# A minibinder for a pyrophosphokinase, side chain by side chain

Let's begin with the surface our binder covers, a patch of loops, strands and helices on 2-amino-4-hydroxy-6-hydroxymethyldihydropteridine pyrophosphokinase from Novosphingobium. Prolines and leucines lie there among charged and polar side chains.

Here is the target: MAGQGVAWDGEGAYLIALGSNMRHPSIGSPRRVLARALDMIGQEIGQVTAISPLLETPPVGPSRRRYLNAAAILETGLAPLEVMRELLAIEARLGRKRLGQDWQSRVLDLDIVLWSQGPWAQDDGQTSLVLPHPAFRQRDFVLAPARTIAGTWRDPLTGLSINQLHTRLTKPRHAPR

And here is the starting minibinder, 65 residues long: HSTRKELYGELGTFFLISLKFMGMPEKEAVKIVKDVLDQIKAAKDEDVAFLFLALERKYLGDLKY

Backbone model:
């Protein structure tokens, strides 16, 4: 049960977004890359307590390759910036740094979407982190997998749940004048 | 849960740091944050979430990852 670690001293929870649209030379397909990433997260950062189904999504930016996306819940005592540093290290070991302004294919993308303890903003001159992730509310490839495991989690900035954010993003809208 | 005043502080920090992540000079980002907060402060409580989502799309919708 995800709520048993109510004390902060060892059990902060993070919603993580994962994506891959490129084969890794030795690991293989995006599916295998995501599985390896989740294993490394669980061994090196904390306990992965939930993993969403995998979702194939349309490409973003100029790349034509479709993404494979997932979400996971990570329980750890690490503070947000520490978690982000660990995720970046895993990204680097399994892939390449982003290559400037074009959205070329990437072996692995890892992001923190939400933190159970609320919003966070830190800029220590070397690493900057803003939670919730500044773009997640507009991204179906984040919200769709996330709602399968964290649909009732609330965005502290809007007060809306992930289910509510997904509904607002995916429902048809009138375009009033 | 936050008061509306505490929310304004959190939203201001969120936008400022997010815009700076996008490479916006701080002086320009501060101007946008003031505009954003002015609009949210003028909104009815029930409209704040919708307005925030619209402002996020306007200023942060081109964020590339």
């Amino acid at each position: 049960m995800a709520g048993q670690g109510v004390a902060w001293d060892g059990e902060g929870a993070y919603l993580i977004a994962l994506g891959s649209n490129m084969r890794h030379p030795s690991i293989g397909s995006p599916r295998r890359v995501l599985a390896r990433a989740l294993d490394m997260i669980g061994q090196e950062i904390g306990q992965v307590t939930a993993i969403s189904p995998l979702l194939e999504t349309p490409p973003v930016g100029p790349s034509r390759r479709r993404y494979l996306n997932a979400a996971a819940i990570l329980e750890t005592g690490l503070a947000p910036l520490e978690v982000m540093r660990e995720l970046l290290a895993i990204e680097a070991r399994l892939g390449r740094k982003r290559l400037g302004q074009d959205w070329q294919s990437r072996v692995l993308d890892l992001d923190i979407v939400l933190w159970s303890q609320g919003p966070w903003a830190q800029d220590d001159g070397q690493t900057s982190l803003v939670l919730p992730h500044p773009a997640f509310r507009q991204r179906d490839f984040v919200l769709a997998p996330a709602r399968t495991i964290a649909g009732t989690w609330r965005d502290p900035l809007t007060g809306l749940s992930i289910n509510q954010l997904h509904t607002r993003l995916t429902k048809p809208r009138h375009a009033p004048r | 849960h936050s008061t509306r005043k505490e929310l304004y502080g959190e939203l201001g920090t969120f936008f400022l740091i997010s815009l700076k992540f996008m490479g916006m000079p701080e002086k320009e980002a501060v101007k946008i944050v003031k505009d954003v907060l002015d609009q949210i402060k003028a909104a009815k409580d029930e409209d704040v979430a919708f307005l925030f989502l619209a402002l996020e799309r306007k200023y942060l919708g081109d964020l590339k990852y």

Every structure and every change in binding I describe is a prediction rather than a measurement. We compare each mutant with the working design, the best one so far.

## 1. Y65F

Our first substitution, Y65F, is predicted to be harmless, but no gain. It removes a hydroxyl from the binder's last residue, in its tail loop. Neither version can be placed reliably on the target, so we have no contacts to interpret, and we keep the start.

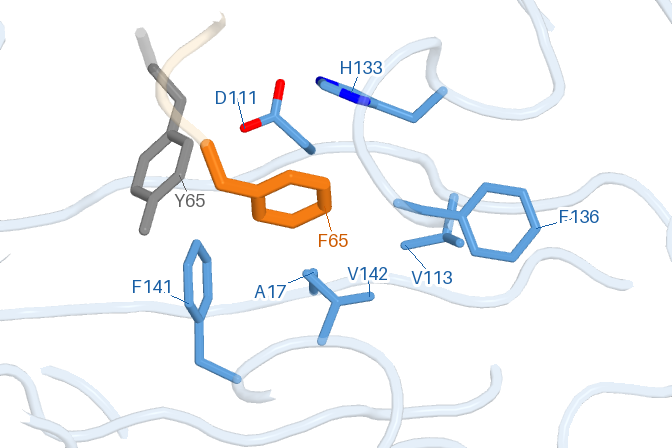
Y65F, with the old binder overlaid on the new pose: old side chain gray, new one orange, and target residues, including D111, H133 and F136, blue. The close-ups each come from a single predicted structure, whose polar contacts are dashed; only those that persist from model to model count as bonds in the text.

## 2. I17Y+E56Y+K64I

Together, I17Y+E56Y+K64I are predicted to be harmful. They put tyrosines into helices 1 and 3 and make the tail greasier. With the pose still uncertain, we cannot say which is responsible.

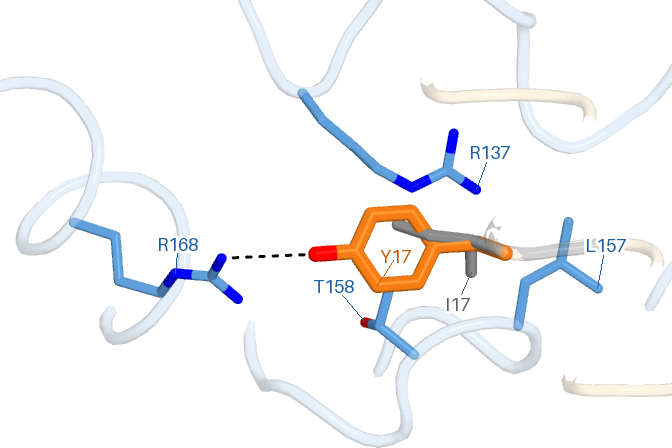
I17Y, with the old binder overlaid on the new pose, and target R137, L157, T158 and R168.

## 3. F52L

F52L is also predicted to do harm. Helix 3 trades an aromatic ring for a smaller hydrophobic group. Perhaps that costs packing surface, but neither version has a dependable pose to check.

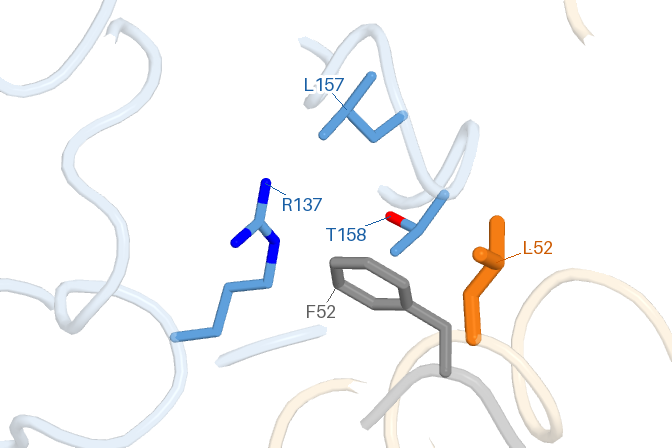
F52L with target R137, L157 and T158.

## 4. K20Y+R57P+L63V

For K20Y+R57P+L63V, the prediction is harmful. Proline could disrupt helix 3, though helix 1 and the tail change too, and there are no trustworthy contacts to separate them. The start remains our working design.

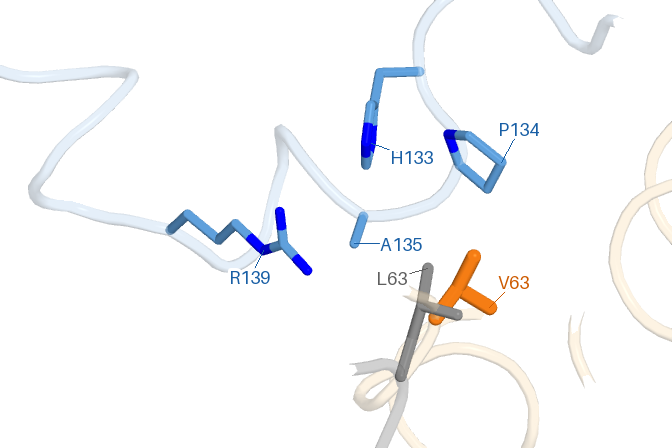
L63V with target H133, P134, A135 and R139.

## 5. F50D

Now take F50D, which is predicted to be very helpful. The binder has a well-defined pose for the first time, and its D50, on helix 3, forms a salt bridge with target R168. A carboxylate complements arginine's charge as phenylalanine cannot, which plausibly helps fix the helix in place. We carry F50D forward.

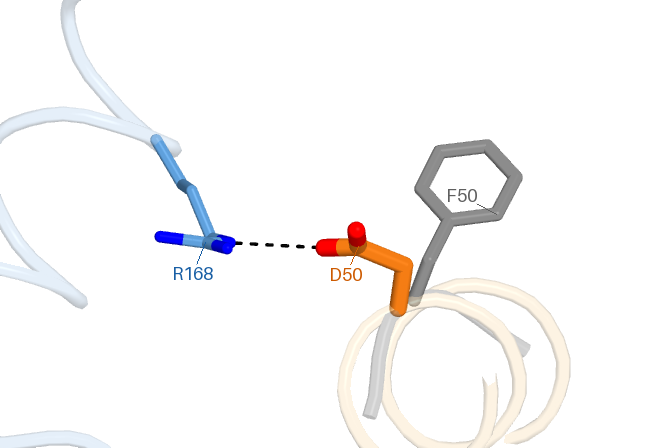
F50D with target R168.

## 6. D50E+F52L+Y65A

D50E+F52L+Y65A is predicted to be severely harmful. Beforehand, binder D50 pairs with target R168, binder F52 rests against target R137, L157 and T158, and binder Y65 makes a backbone hydrogen bond to target R139. Afterwards, no reliable pose remains. F52L is already unfavorable alone, but the longer acid and the trimmed terminal side chain may share the blame.

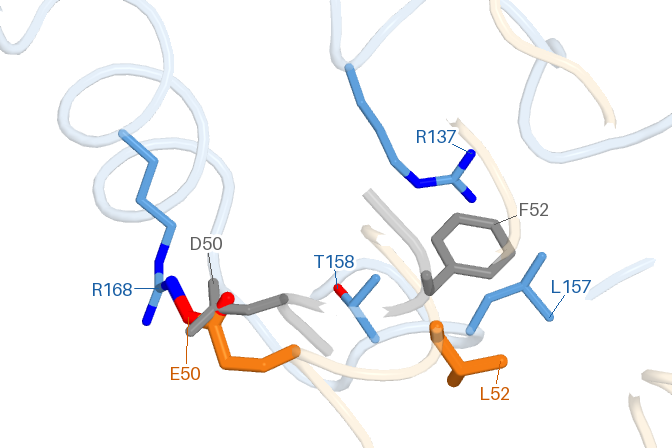
F52L and D50E with target R137, L157, T158 and R168.

## 7. L63F

In the tail, L63F is predicted to be strongly helpful. The leucine lies against target P134 and A135. The phenylalanine keeps P134 and makes a backbone hydrogen bond to target R139, while binder Y65 gives up its own.

Notice how the change spreads. Binder S18 and E56 now meet target P134, and binder L53 gains a backbone hydrogen bond to target Q138, although binder E10 and A49 leave target P119 and T158, respectively. Aromatic rings sit well against proline, so I infer that this one reseats the binder around P134. L63F joins the working design.

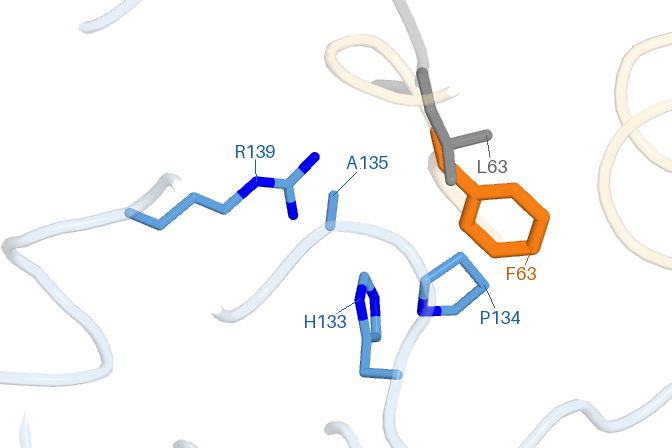
L63F with target H133, P134, A135 and R139.

## 8. A49T

A49T, on helix 3, is predicted to be harmful. Both side chains touch target L160, but binder L53 loses target L165, and binder L60 replaces E56 against target P134. Threonine is bulkier, branched and less suited to a helix, so it may nudge this one out of position.

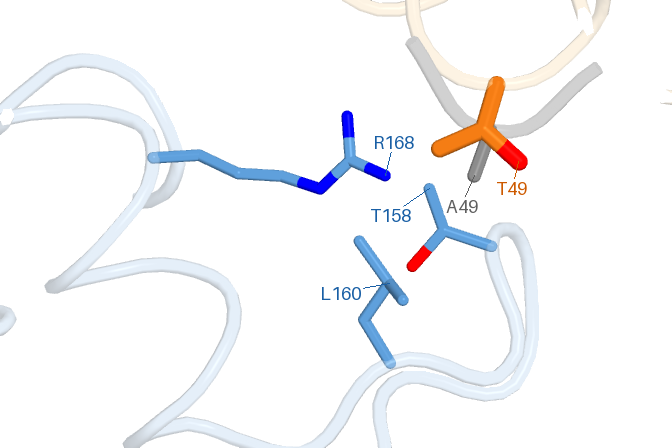
A49T with target T158, L160 and R168.

## 9. Y65R

The prediction for Y65R is harmless. The tyrosine contacts target M84, L129 and H133 and hydrogen-bonds with target R96 and V130. Arginine instead makes a backbone hydrogen bond to target H133 and sits near the like charge of target R106. So much change with so little effect suggests an adaptable tail. The working design stays as it is.

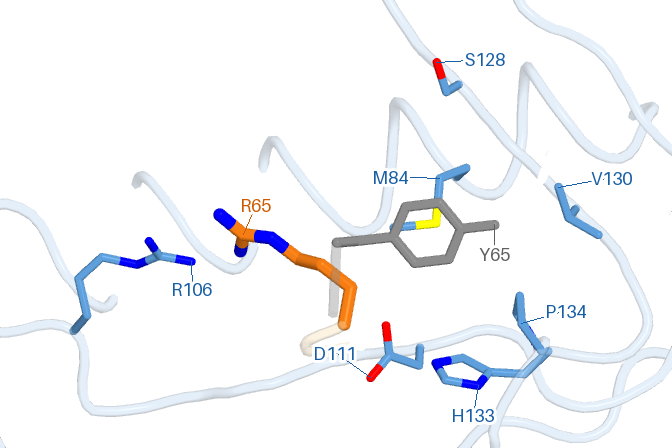
Y65R with target residues including M84, R106, V130 and H133.

## 10. V30E

V30E, on helix 2, is predicted to be neutral. Neither side chain holds a lasting contact with the target, which probably explains the tolerance. Binder E10 and I17 pick up some packing, without apparent benefit, and we keep valine.

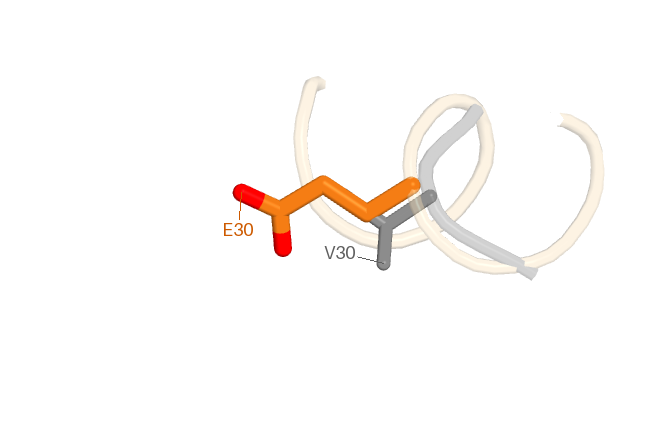
V30E, with no target residue near enough to draw.

## 11. R57K

Back on helix 3, R57K is predicted to be harmless. Arginine leans on target Q138 and hydrogen-bonds to it, but lies near the positive charge of target R173. Lysine keeps only the packing. That hydrogen bond seems dispensable, though with nothing gained, arginine stays.

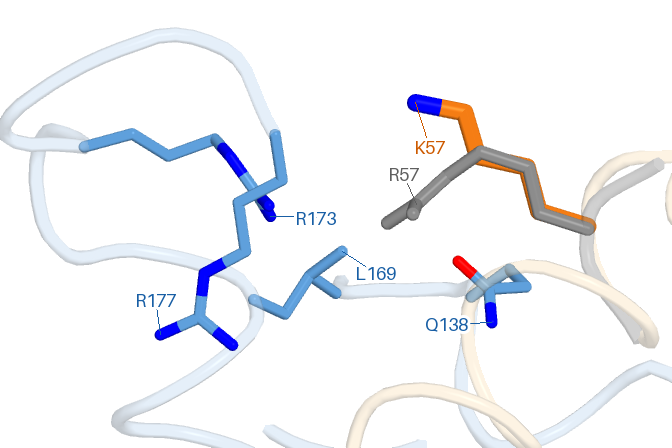
R57K with target Q138, L169, R173 and R177.

## 12. E56D+F63Y+K64R

E56D+F63Y+K64R is predicted to be very harmful, although each substitution is conservative. The shorter acid retains the salt bridge to target R137 and the hydrogen bond to target Q138, but loses glutamate's packing against target P134 and R137.

In the tail, binder Y63 keeps phenylalanine's contacts and adds target H133. Binder R64 grazes target R139, whereas the lysine sits near target R106, and binder Y65 loses its hold on target L129 and V130. Lost packing and a shifted tail could both matter, but we cannot single out one substitution.

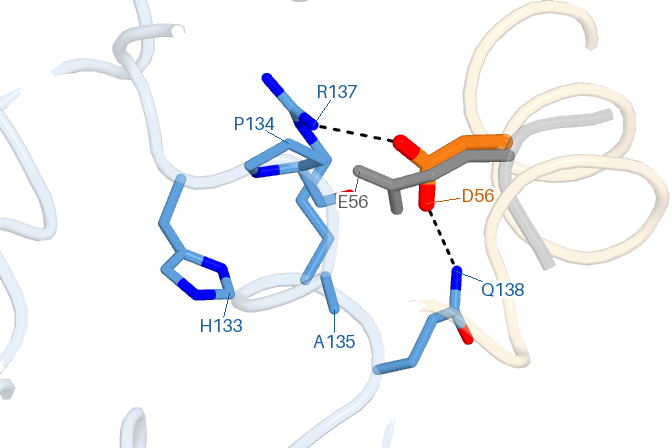
E56D with target residues including P134, R137 and Q138.

## 13. S2K+L11I+Y65R

S2K+L11I+Y65R is predicted to be helpful. Binder K2 brushes target P156, where serine has no stable contact, and binder I11 touches target L157 more lightly than leucine does. Binder R65 exchanges tyrosine's contacts for salt bridges with target E91 and D111, plus hydrogen bonds involving backbone at target L110 and H133.

It is tempting to credit those salt bridges. But remember that Y65R alone is neutral and does not form them, so the gain may come from its companions or from the combination. We carry all three forward.

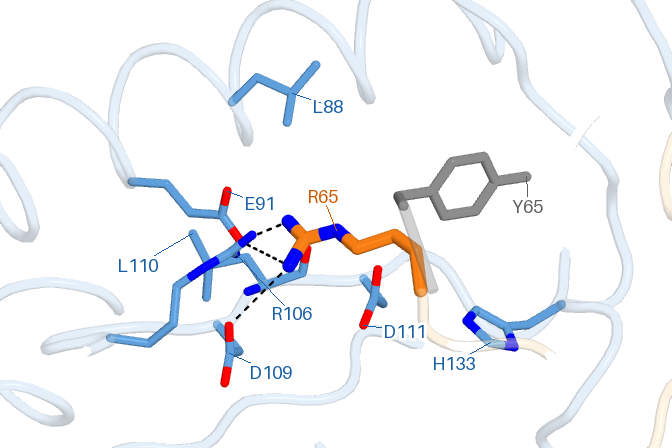
Y65R with target residues including E91, L110, D111 and H133.

## 14. R57K

On this working design, R57K is again predicted to be harmless. Arginine's hydrogen bond and packing with target Q138 dwindle to a glancing touch, suggesting that they contribute little. We leave the design unchanged.

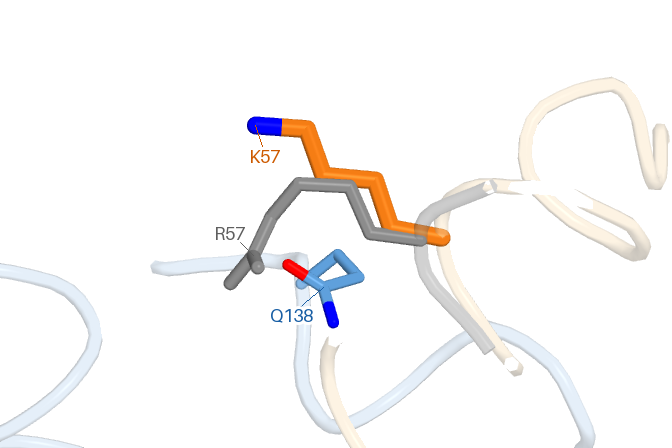
R57K with target Q138.

## 15. R57L

What about R57L? It too is predicted to be harmless. Leucine stays against target Q138 without arginine's hydrogen bond or charge, so the position apparently needs neither. With no advantage to switching, we retain arginine.

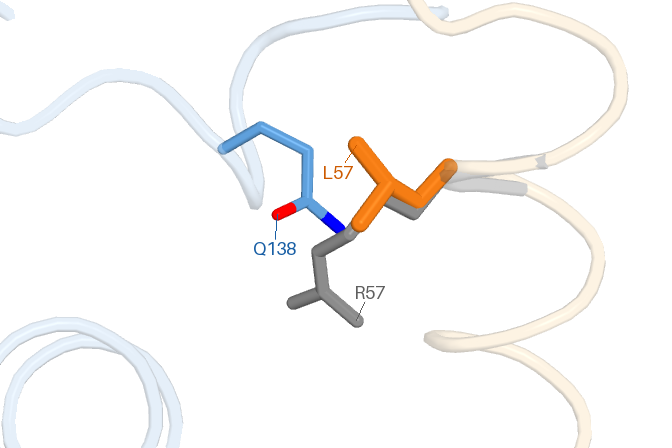
R57L with target Q138.

## 16. F52Q

F52Q is predicted to be harmful. The ring spans target R137, L157 and T158. Glutamine packs against T158 alone and hydrogen-bonds to the L157 backbone, while binder E56 loses its hydrogen bond to target Q138. Since leucine also fares worse here, this site seems to prefer a broad aromatic face to a smaller side chain, whether greasy or polar.

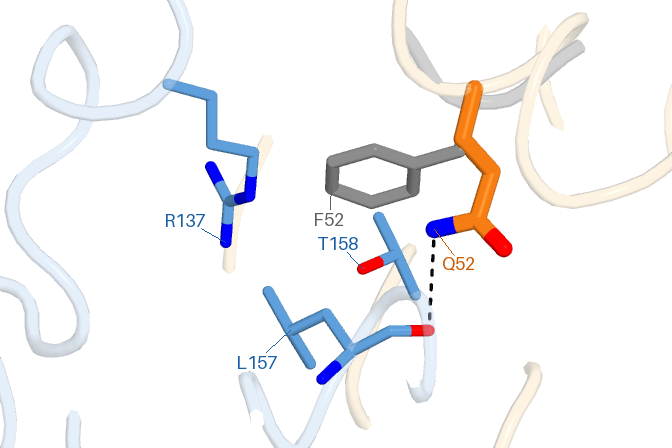
F52Q with target R137, L157 and T158.

## The resulting design

The best design overall is mutant 13. It carries S2K+L11I+F50D+L63F+Y65R and is predicted to bind far better than the start.

Its sequence is: HKTRKELYGEIGTFFLISLKFMGMPEKEAVKIVKDVLDQIKAAKDEDVADLFLALERKYLGDFKR

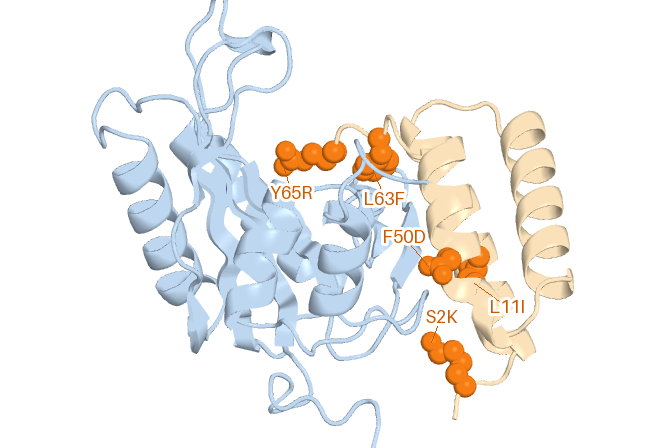
The whole final complex, with the target pale blue, the binder pale orange, and side chains that differ from the start as orange spheres.

## What this target wants

So what do the predictions favor? The clearest preferences are aspartate at binder position 50, facing target R168, and phenylalanine at 63, against target P134. Along helix 3, they also favor phenylalanine at 52 and a small alanine at 49. Glutamate at 56 offers target R137 both charge and packing, although no mutant tests it alone.

Binder F14, I17, F21 and L53 supply further hydrophobic contact in the model. Arginine at 65 can reach the target's acidic E91 and D111, but is favored only alongside S2K+L11I. Binder positions 30 and 57 tolerate the alternatives tried.

The predictions argue against phenylalanine at binder position 50, threonine at 49, and removing the ring at 52. They also warn against assuming that similar side chains are interchangeable: a design can keep a salt bridge, shed the packing around it, and be predicted to bind far worse.